Design review of a nanobody against the bacterial UPF0102 protein ENM20_04105

The starting design was a 114-residue nanobody that sat across a strand and a helix of its target, the bacterial UPF0102 protein ENM20_04105. All structures and binding outcomes here were computed rather than measured.

Target sequence: MSPKTSSFARGRDAEERAAEYLERLGYRIIGRNVRVGRLGEIDLVAYDGEVLVFIEVKARSSKRFGLPEDALTLRKQRRLLEVARAYLSLSGLEGIVCRFDVIALELGAQPPAIRLYRNAFGSEEAL

Starting nanobody: QVQLVETGGGLVQPGGSLRLSCTASGFTFPIVFMTWYRQAPGKQRELVAVIRIGDDKTNYTDSVRGRFTISRDNTKNMVYLQMNSLKPEDTAVYYCNVNMDGSWGQGTQVTVSS

Computed backbone of the complex, before any changes:
């Protein structure tokens, strides 16, 4: 364990591990730290088959996984929806089927503990 | 490592034109679309134009629609931005990008001054 790892540095390590995990599941990562104007950032954008997936990565130092700690607040969910809509509009991908996933990682675990929550909020649908 | 190299910036008068070029290399992921962004001093980087790989469908932010044209050549790793009817508010550092990814080059300065 790095004794000087900041939450920012741990967030980047978690995103790298999340991307590797998702690729092993067959996701095709197409963007990392995707930012749309002043609206915010999406940690990962990927295809799962033909579905475009917006992914939030949550890093933890606790070994416990559970819905309250792994869930996104309603405020964050709304923020991610706004960013995703802007992404689709500006990229010309309106009407594509998309969804939101959350991936939670415990960085101190051996082996690393990873939980993927497919369709963590909303429904698989066109925005 | 992803490398993005932007060229073609410069100083022009209002109403003038510039053509920006971008070479992108070093990706380990498929390119789905390429974009231009810009960042004015003291402002956040904003998306300007996008071109989708495959069918070359384009889209633009409203402030440049009809004045700027994004294009690419037959290779998938080069993108251009033709900027016509330039206005002082177009002054910014311009960056190209692939897939709206978080990797960035140095950009190229465009200055529109009367």
């Amino acid at each position: 364990m790095s004794p000087k790892t900041s939450s920012f540095a741990r967030g980047r390590d978690a995103e790298e591990r999340a991307a590797e995990y998702l690729e092993r599941l067959g996701y095709r990562i197409i963007g990392r730290n995707v930012r749309v104007g002043r609206l915010g950032e999406i940690d990962l954008v990927a295809y799962d088959g033909e579905v475009l997936v917006f992914i939030e990565v949550k890093a933890r130092s606790s070994k416990r996984f559970g819905l309250p700690e792994d869930a996104l607040t309603l405020r964050k969910q709304r923020r991610l929806l706004e960013v995703a809509r802007a992404y689709l509009s500006l990229s010309g991908l309106e009407g594509i089927v998309c969804r939101f996933d959350v991936i939670a990682l415990e960085l101190g675990a051996q082996p690393p503990a990873i939980r993927l929550y497919r369709n963590a909020f909303g429904s698989e649908e066109a925005l | 490592q992803v490398q993005l190299v932007e060229t073609g910036g410069g100083l022009v008068q209002p109403g003038g034109s510039l053509r920006l070029s971008c070479t992108a290399s070093g990706f380990t992921f498929p390119i789905v679309f390429m974009t231009w962004y810009r960042q004015a001093p003291g402002k956040q980087r904003e998306l300007v134009a996008v071109i989708r790989i495959g069918d070359d469908k384009t889209n633009y932010t409203d402030s440049v629609r009809g004045r700027f044209t994004i294009s690419r050549d037959n290779t998938k790793n080069m993108v251009y931005l033709q900027m016509n009817s330039l206005k002082p508010e177009d002054t910014a550092v311009y960056y190209c990008n692939v897939n709206m990814d978080g990797s960035w080059g140095q950009g190229t300065q465009v200055t529109v001054s009367s």

Numbering is sequential along each chain and follows no antibody scheme. The binder's CDR3 lay against the strand, with N99 hydrogen bonded to the backbone of target I30, and D101 and G102 to that of target R32. On the helix, binder F33 rested against target Y87 and S91, binder M100 against Y87 and L90, and framework L47 against L90. Binder R52 bonded to the backbone of target G92, and framework Q44 touched target R38.

The first mutant was F33->A + D56->G. In CDR1, F33 had leaned on target Y87 and S91, while D56 in CDR2 had no lasting contact. The change was predicted to help binding, and this mutant became the current lead. A33 kept only the S91 contact, and binder V32 also settled against S91. Binder R52 moved its hydrogen bond from the backbone of target G92 to that of S89 and met L90. Removing the ring may have let its neighbors approach the helix, though neither replacement was tested alone.

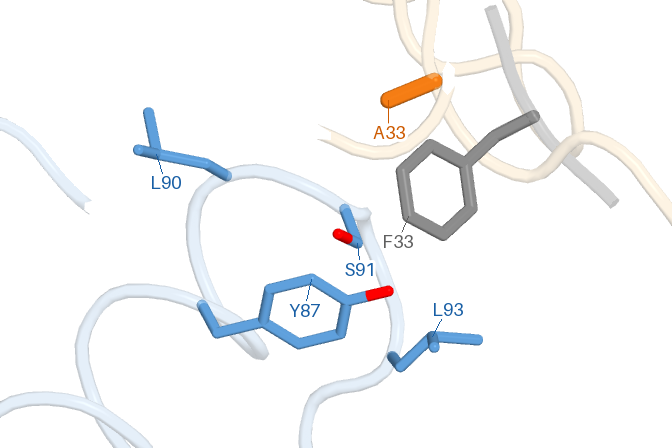
F33->A near target Y87, L90, S91 and L93, with the old side chain gray, the new one orange and target residues blue. In every panel, a dashed line is a polar contact in that particular model; the text counts only contacts that most of the models share.

F29->R replaced a CDR1 ring that lay against target I30. The sequence containing it was predicted to bind far more loosely than the current lead and was dropped. It could not be placed reliably on the target. Arginine may have been a poor match for a nonpolar spot flanked by target R28 and R32.

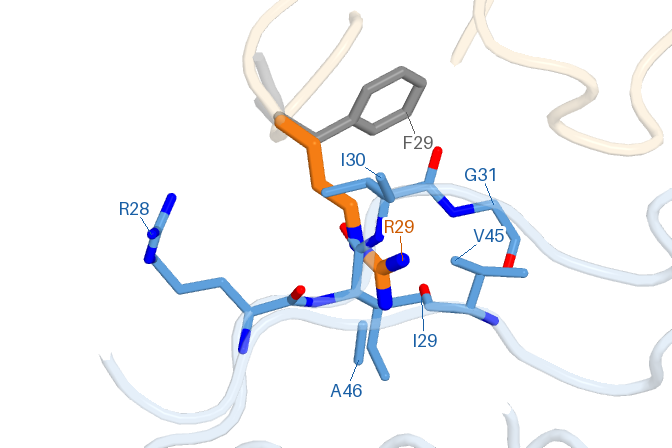
F29->R, overlaid on the earlier pose, near target R28, I29, I30 and G31.

In T28->A + P30->D, binder T28 had no regular partner and P30 had rested on target I30. The predicted effect on binding was strongly detrimental, so the current lead stood. No dependable complex emerged. Losing proline's rigidity or its nonpolar contact might have mattered, but the two replacements could not be separated.

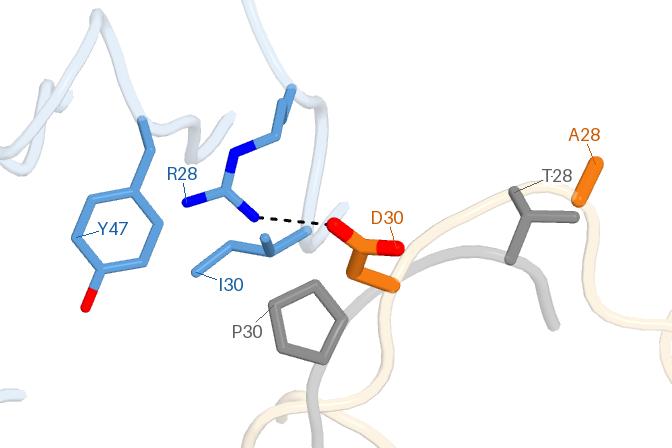
T28->A + P30->D with target R28, I30 and Y47.

P30->D + I53->A changed the same proline on target I30, along with a CDR2 isoleucine that made no consistent contact. The change hurt predicted binding badly and was discarded. The binding geometry was again uncertain. The aspartate was common to both failures, although either companion could have done harm too.

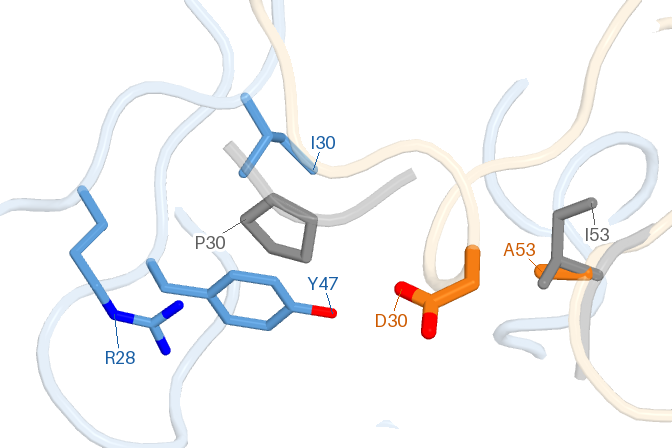
P30->D + I53->A, overlaid on the earlier pose, with target R28, I30 and Y47.

I53->A was then tried alone, shortening that side chain outside the interface. This sequence was expected to bind much more loosely, and the current lead was kept. Its placement was unresolved, and no lost target contact explained the result. In this background, I53 may have supported the loop carrying binder R52.

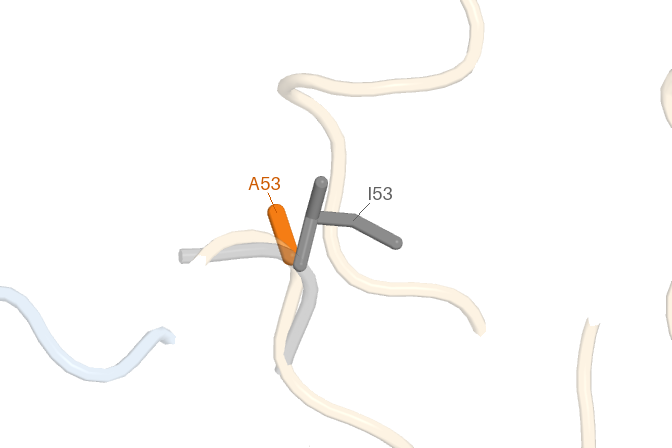
I53->A, overlaid on the earlier pose, with no target residue close enough to draw.

P30->R + N99->E altered two partners of target I30, the proline that touched it and the asparagine that bonded to its backbone. The computed effect was severely detrimental, and the mutant was set aside without a trustworthy pose. A charged glutamate cannot donate a hydrogen bond as asparagine can, and the new arginine might have repelled target R28. Either could have contributed.

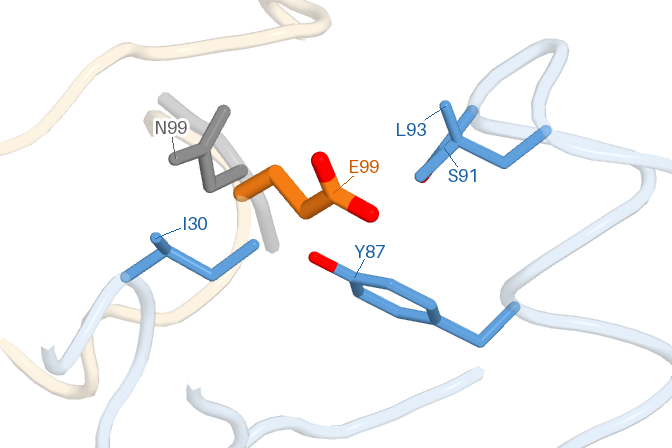
N99->E, overlaid on the earlier pose, among target I30, Y87, S91 and L93.

F29->Y + P30->D replaced adjacent CDR1 residues that both lay on target I30. The change helped predicted binding, and the mutant became the current lead. Y29 reached target I29 as well as I30, D30 only grazed I30, and binder G102 gained a backbone hydrogen bond with target N33. Aspartate at position 30 was therefore acceptable in some surroundings. The pair may have let CDR3 settle better along the strand.

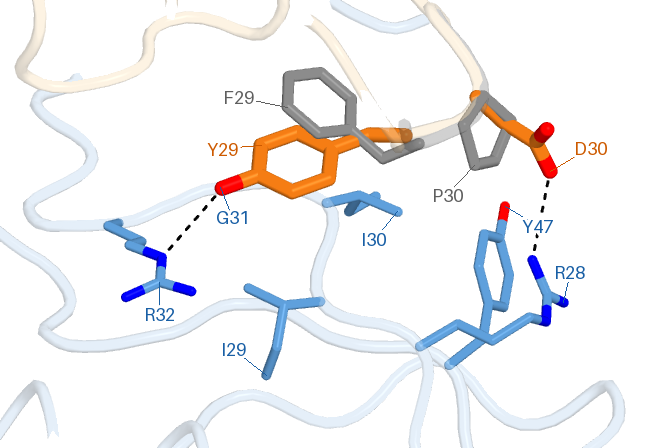
F29->Y + P30->D with target R28, I29, I30, G31, R32 and Y47.

In Y29->R + G102->L, the tyrosine had covered target I29 and I30, and the glycine had paired its backbone with target R32 and N33. The sequence containing both was predicted to bind far more loosely and was not kept. No convincing arrangement was found. Arginine at position 29 had already fared poorly alone, and leucine may also have crowded the backbone pairing.

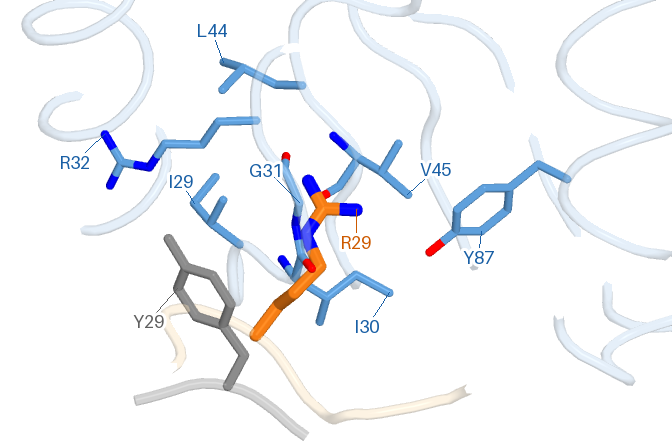
Y29->R, overlaid on the earlier pose, near target I29, I30, G31, R32 and Y87.

R52->Y replaced a CDR2 arginine that bonded to the backbone of target S89, lay along L90, S91 and G92, and formed a salt bridge with E94. The modeled effect on binding was highly detrimental, leaving the current lead in place. The mutant's position on the target was unclear. Tyrosine probably could not match the charge, flexibility and hydrogen bond donors that suit arginine to the exposed carbonyls at a helix end.

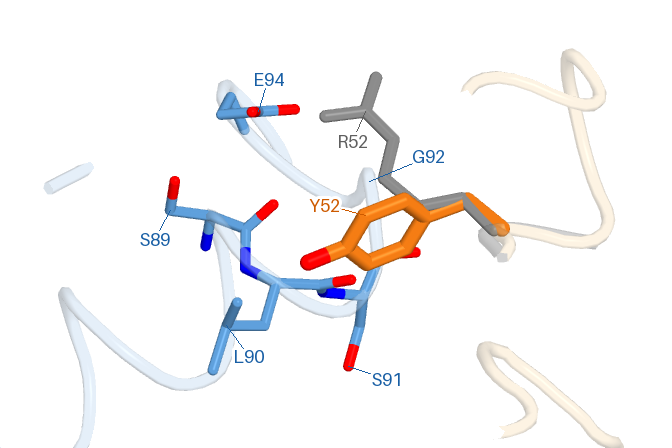
R52->Y, overlaid on the earlier pose, beside target S89, L90, S91, G92 and E94.

T28->A + Y29->S changed a threonine with no settled contact and the tyrosine lying on target I29 and I30. The change was predicted to help binding and was carried into the current lead. Neither new residue held on to the target, but binder D30 now rested against target I30. A ring at position 29 was evidently dispensable, and the smaller pair may have given D30 room to approach.

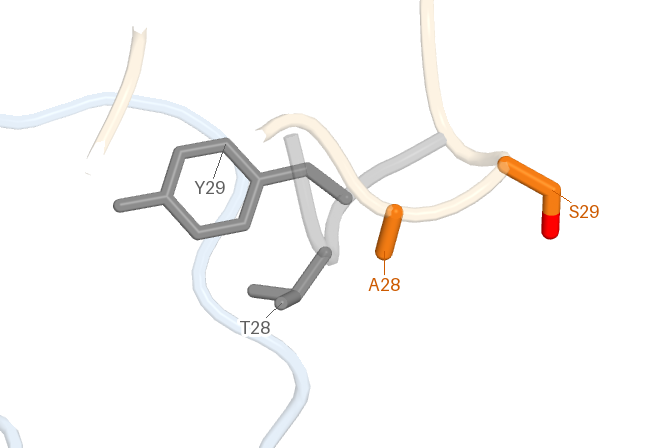
T28->A + Y29->S, with the old binder overlaid on the new pose and no target residue close enough to draw.

D101->N removed the charge from a CDR3 residue that bonded to the backbone of target R32. The sequence containing it was expected to bind more loosely, so D101 stayed. N101 lost the hydrogen bond and merely brushed target I30 through V34. An amide probably made a poorer acceptor than a carboxylate in this arginine-rich stretch.

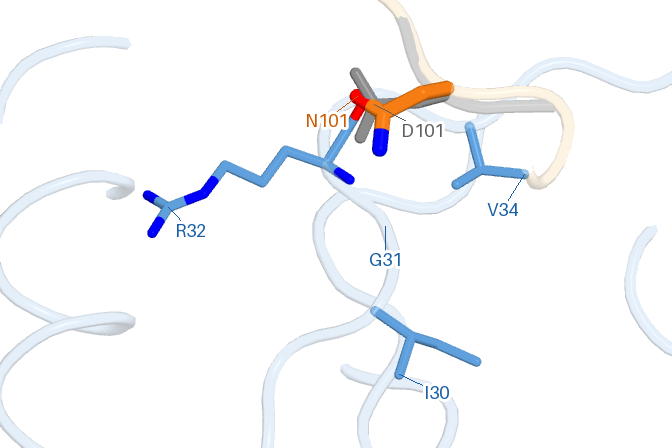
D101->N with target I30, G31, R32 and V34.

I53->A was tried again on the current lead, where I53 still had no stable target contact. Its predicted effect was favorable, and this mutant became the current lead. A53 also stayed clear of the target, and binder R52 lost its bond to the backbone of target S89, so the contacts did not explain the gain. Only binder positions 28 to 30 had changed since the same replacement failed, which suggested that CDR1 and CDR2 influenced each other's fit.

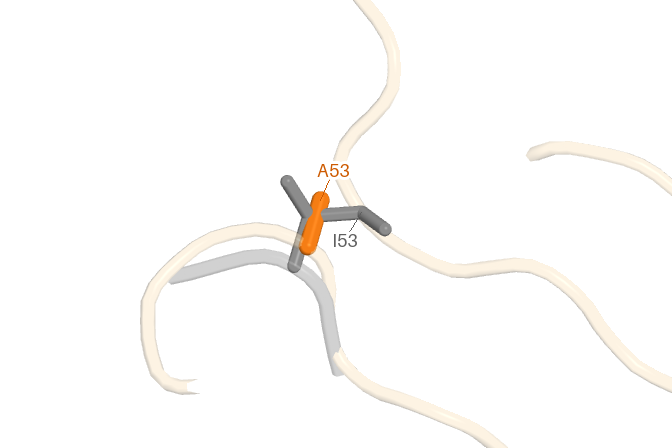
I53->A, with no target residue near enough to be shown.

N99->K + G102->R replaced CDR3 residues that bonded to the target backbone, the first at I30 and the second at R32 and N33. The change was computed to hurt binding greatly and was rejected. The complex could not be modeled with confidence. Two long, positive side chains may have disrupted those bonds while repelling the target's arginines.

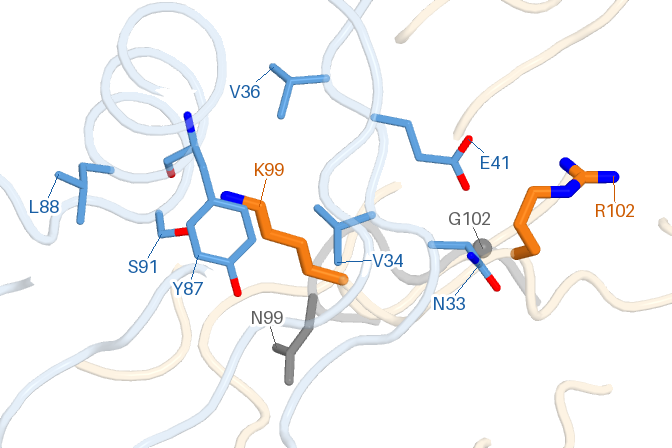
N99->K + G102->R, overlaid on the earlier pose, near target N33, V34, V36, E41 and Y87.

In F27->W + D101->T, binder F27 had only skimmed target I30, while D101 bonded to the backbone of target R32. This sequence was predicted to bind more loosely, and the current lead remained. W27 found no steady partner, but T101 kept the hydrogen bond. As with asparagine, loss of the negative charge may have mattered, although the bulky tryptophan could also have been responsible.

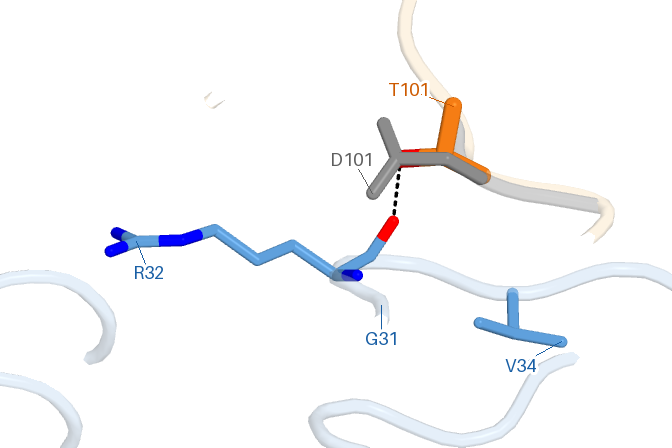
D101->T with target G31, R32 and V34.

V32->L + A33->S changed a valine nestled against target Y87, S91 and L93 and an alanine in light contact with S91. The predicted effect was strongly detrimental, and the mutant was not adopted. L32 touched target I30, Y87 and L93 but left S91, while S33 grazed L90 and S91. Binder R52 regained its bond to target S89, and binder M100 reached target V36. These added contacts did not account for the loss, which may have come from a strained leucine or a poorly satisfied serine hydroxyl.

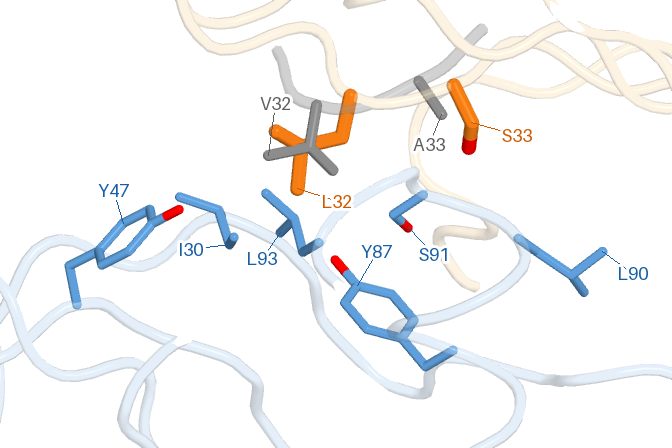
V32->L + A33->S with target I30, Y47, Y87, L90, S91 and L93.

The best design carried T28->A + F29->S + P30->D + F33->A + I53->A + D56->G. It was predicted to bind far better than the start, and its interface was modeled with confidence.

Final nanobody: QVQLVETGGGLVQPGGSLRLSCTASGFASDIVAMTWYRQAPGKQRELVAVIRAGDGKTNYTDSVRGRFTISRDNTKNMVYLQMNSLKPEDTAVYYCNVNMDGSWGQGTQVTVSS

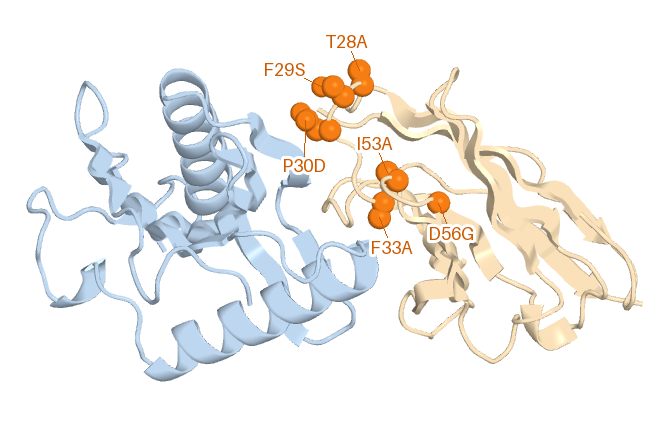
The whole final complex, with the target pale blue, the binder pale orange and side chains that differ from the start as orange spheres.

Along the target strand, the predictions favored a CDR3 that bonded to the backbone, with binder N99 at target I30, D101 at R32, G102 at R32 and N33, and M100 at R35. Aspartate was preferred at 101. Asparagine at 99 and glycine at 102 looked worth keeping, though each was replaced only in pairs. On the helix, the favored surface was nonpolar, with binder V32 on target Y87, S91 and L93, M100 on Y87 and L90, and L47 and V50 on L90. The last three binder residues were never varied. Arginine suited binder position 52, beside target S91 and G92, and binder D30 ended in a salt bridge with target R28, accompanied by small residues at binder positions 28, 29 and 33.

The predictions disfavored every mutant that added positive charge to CDR1 or CDR3, as well as tyrosine at 52 and the leucine and serine pair at 32 and 33. They favored aspartate at 30 and alanine at 53 only in designs where binder F29 had also been replaced, so those choices depended on the surrounding sequence.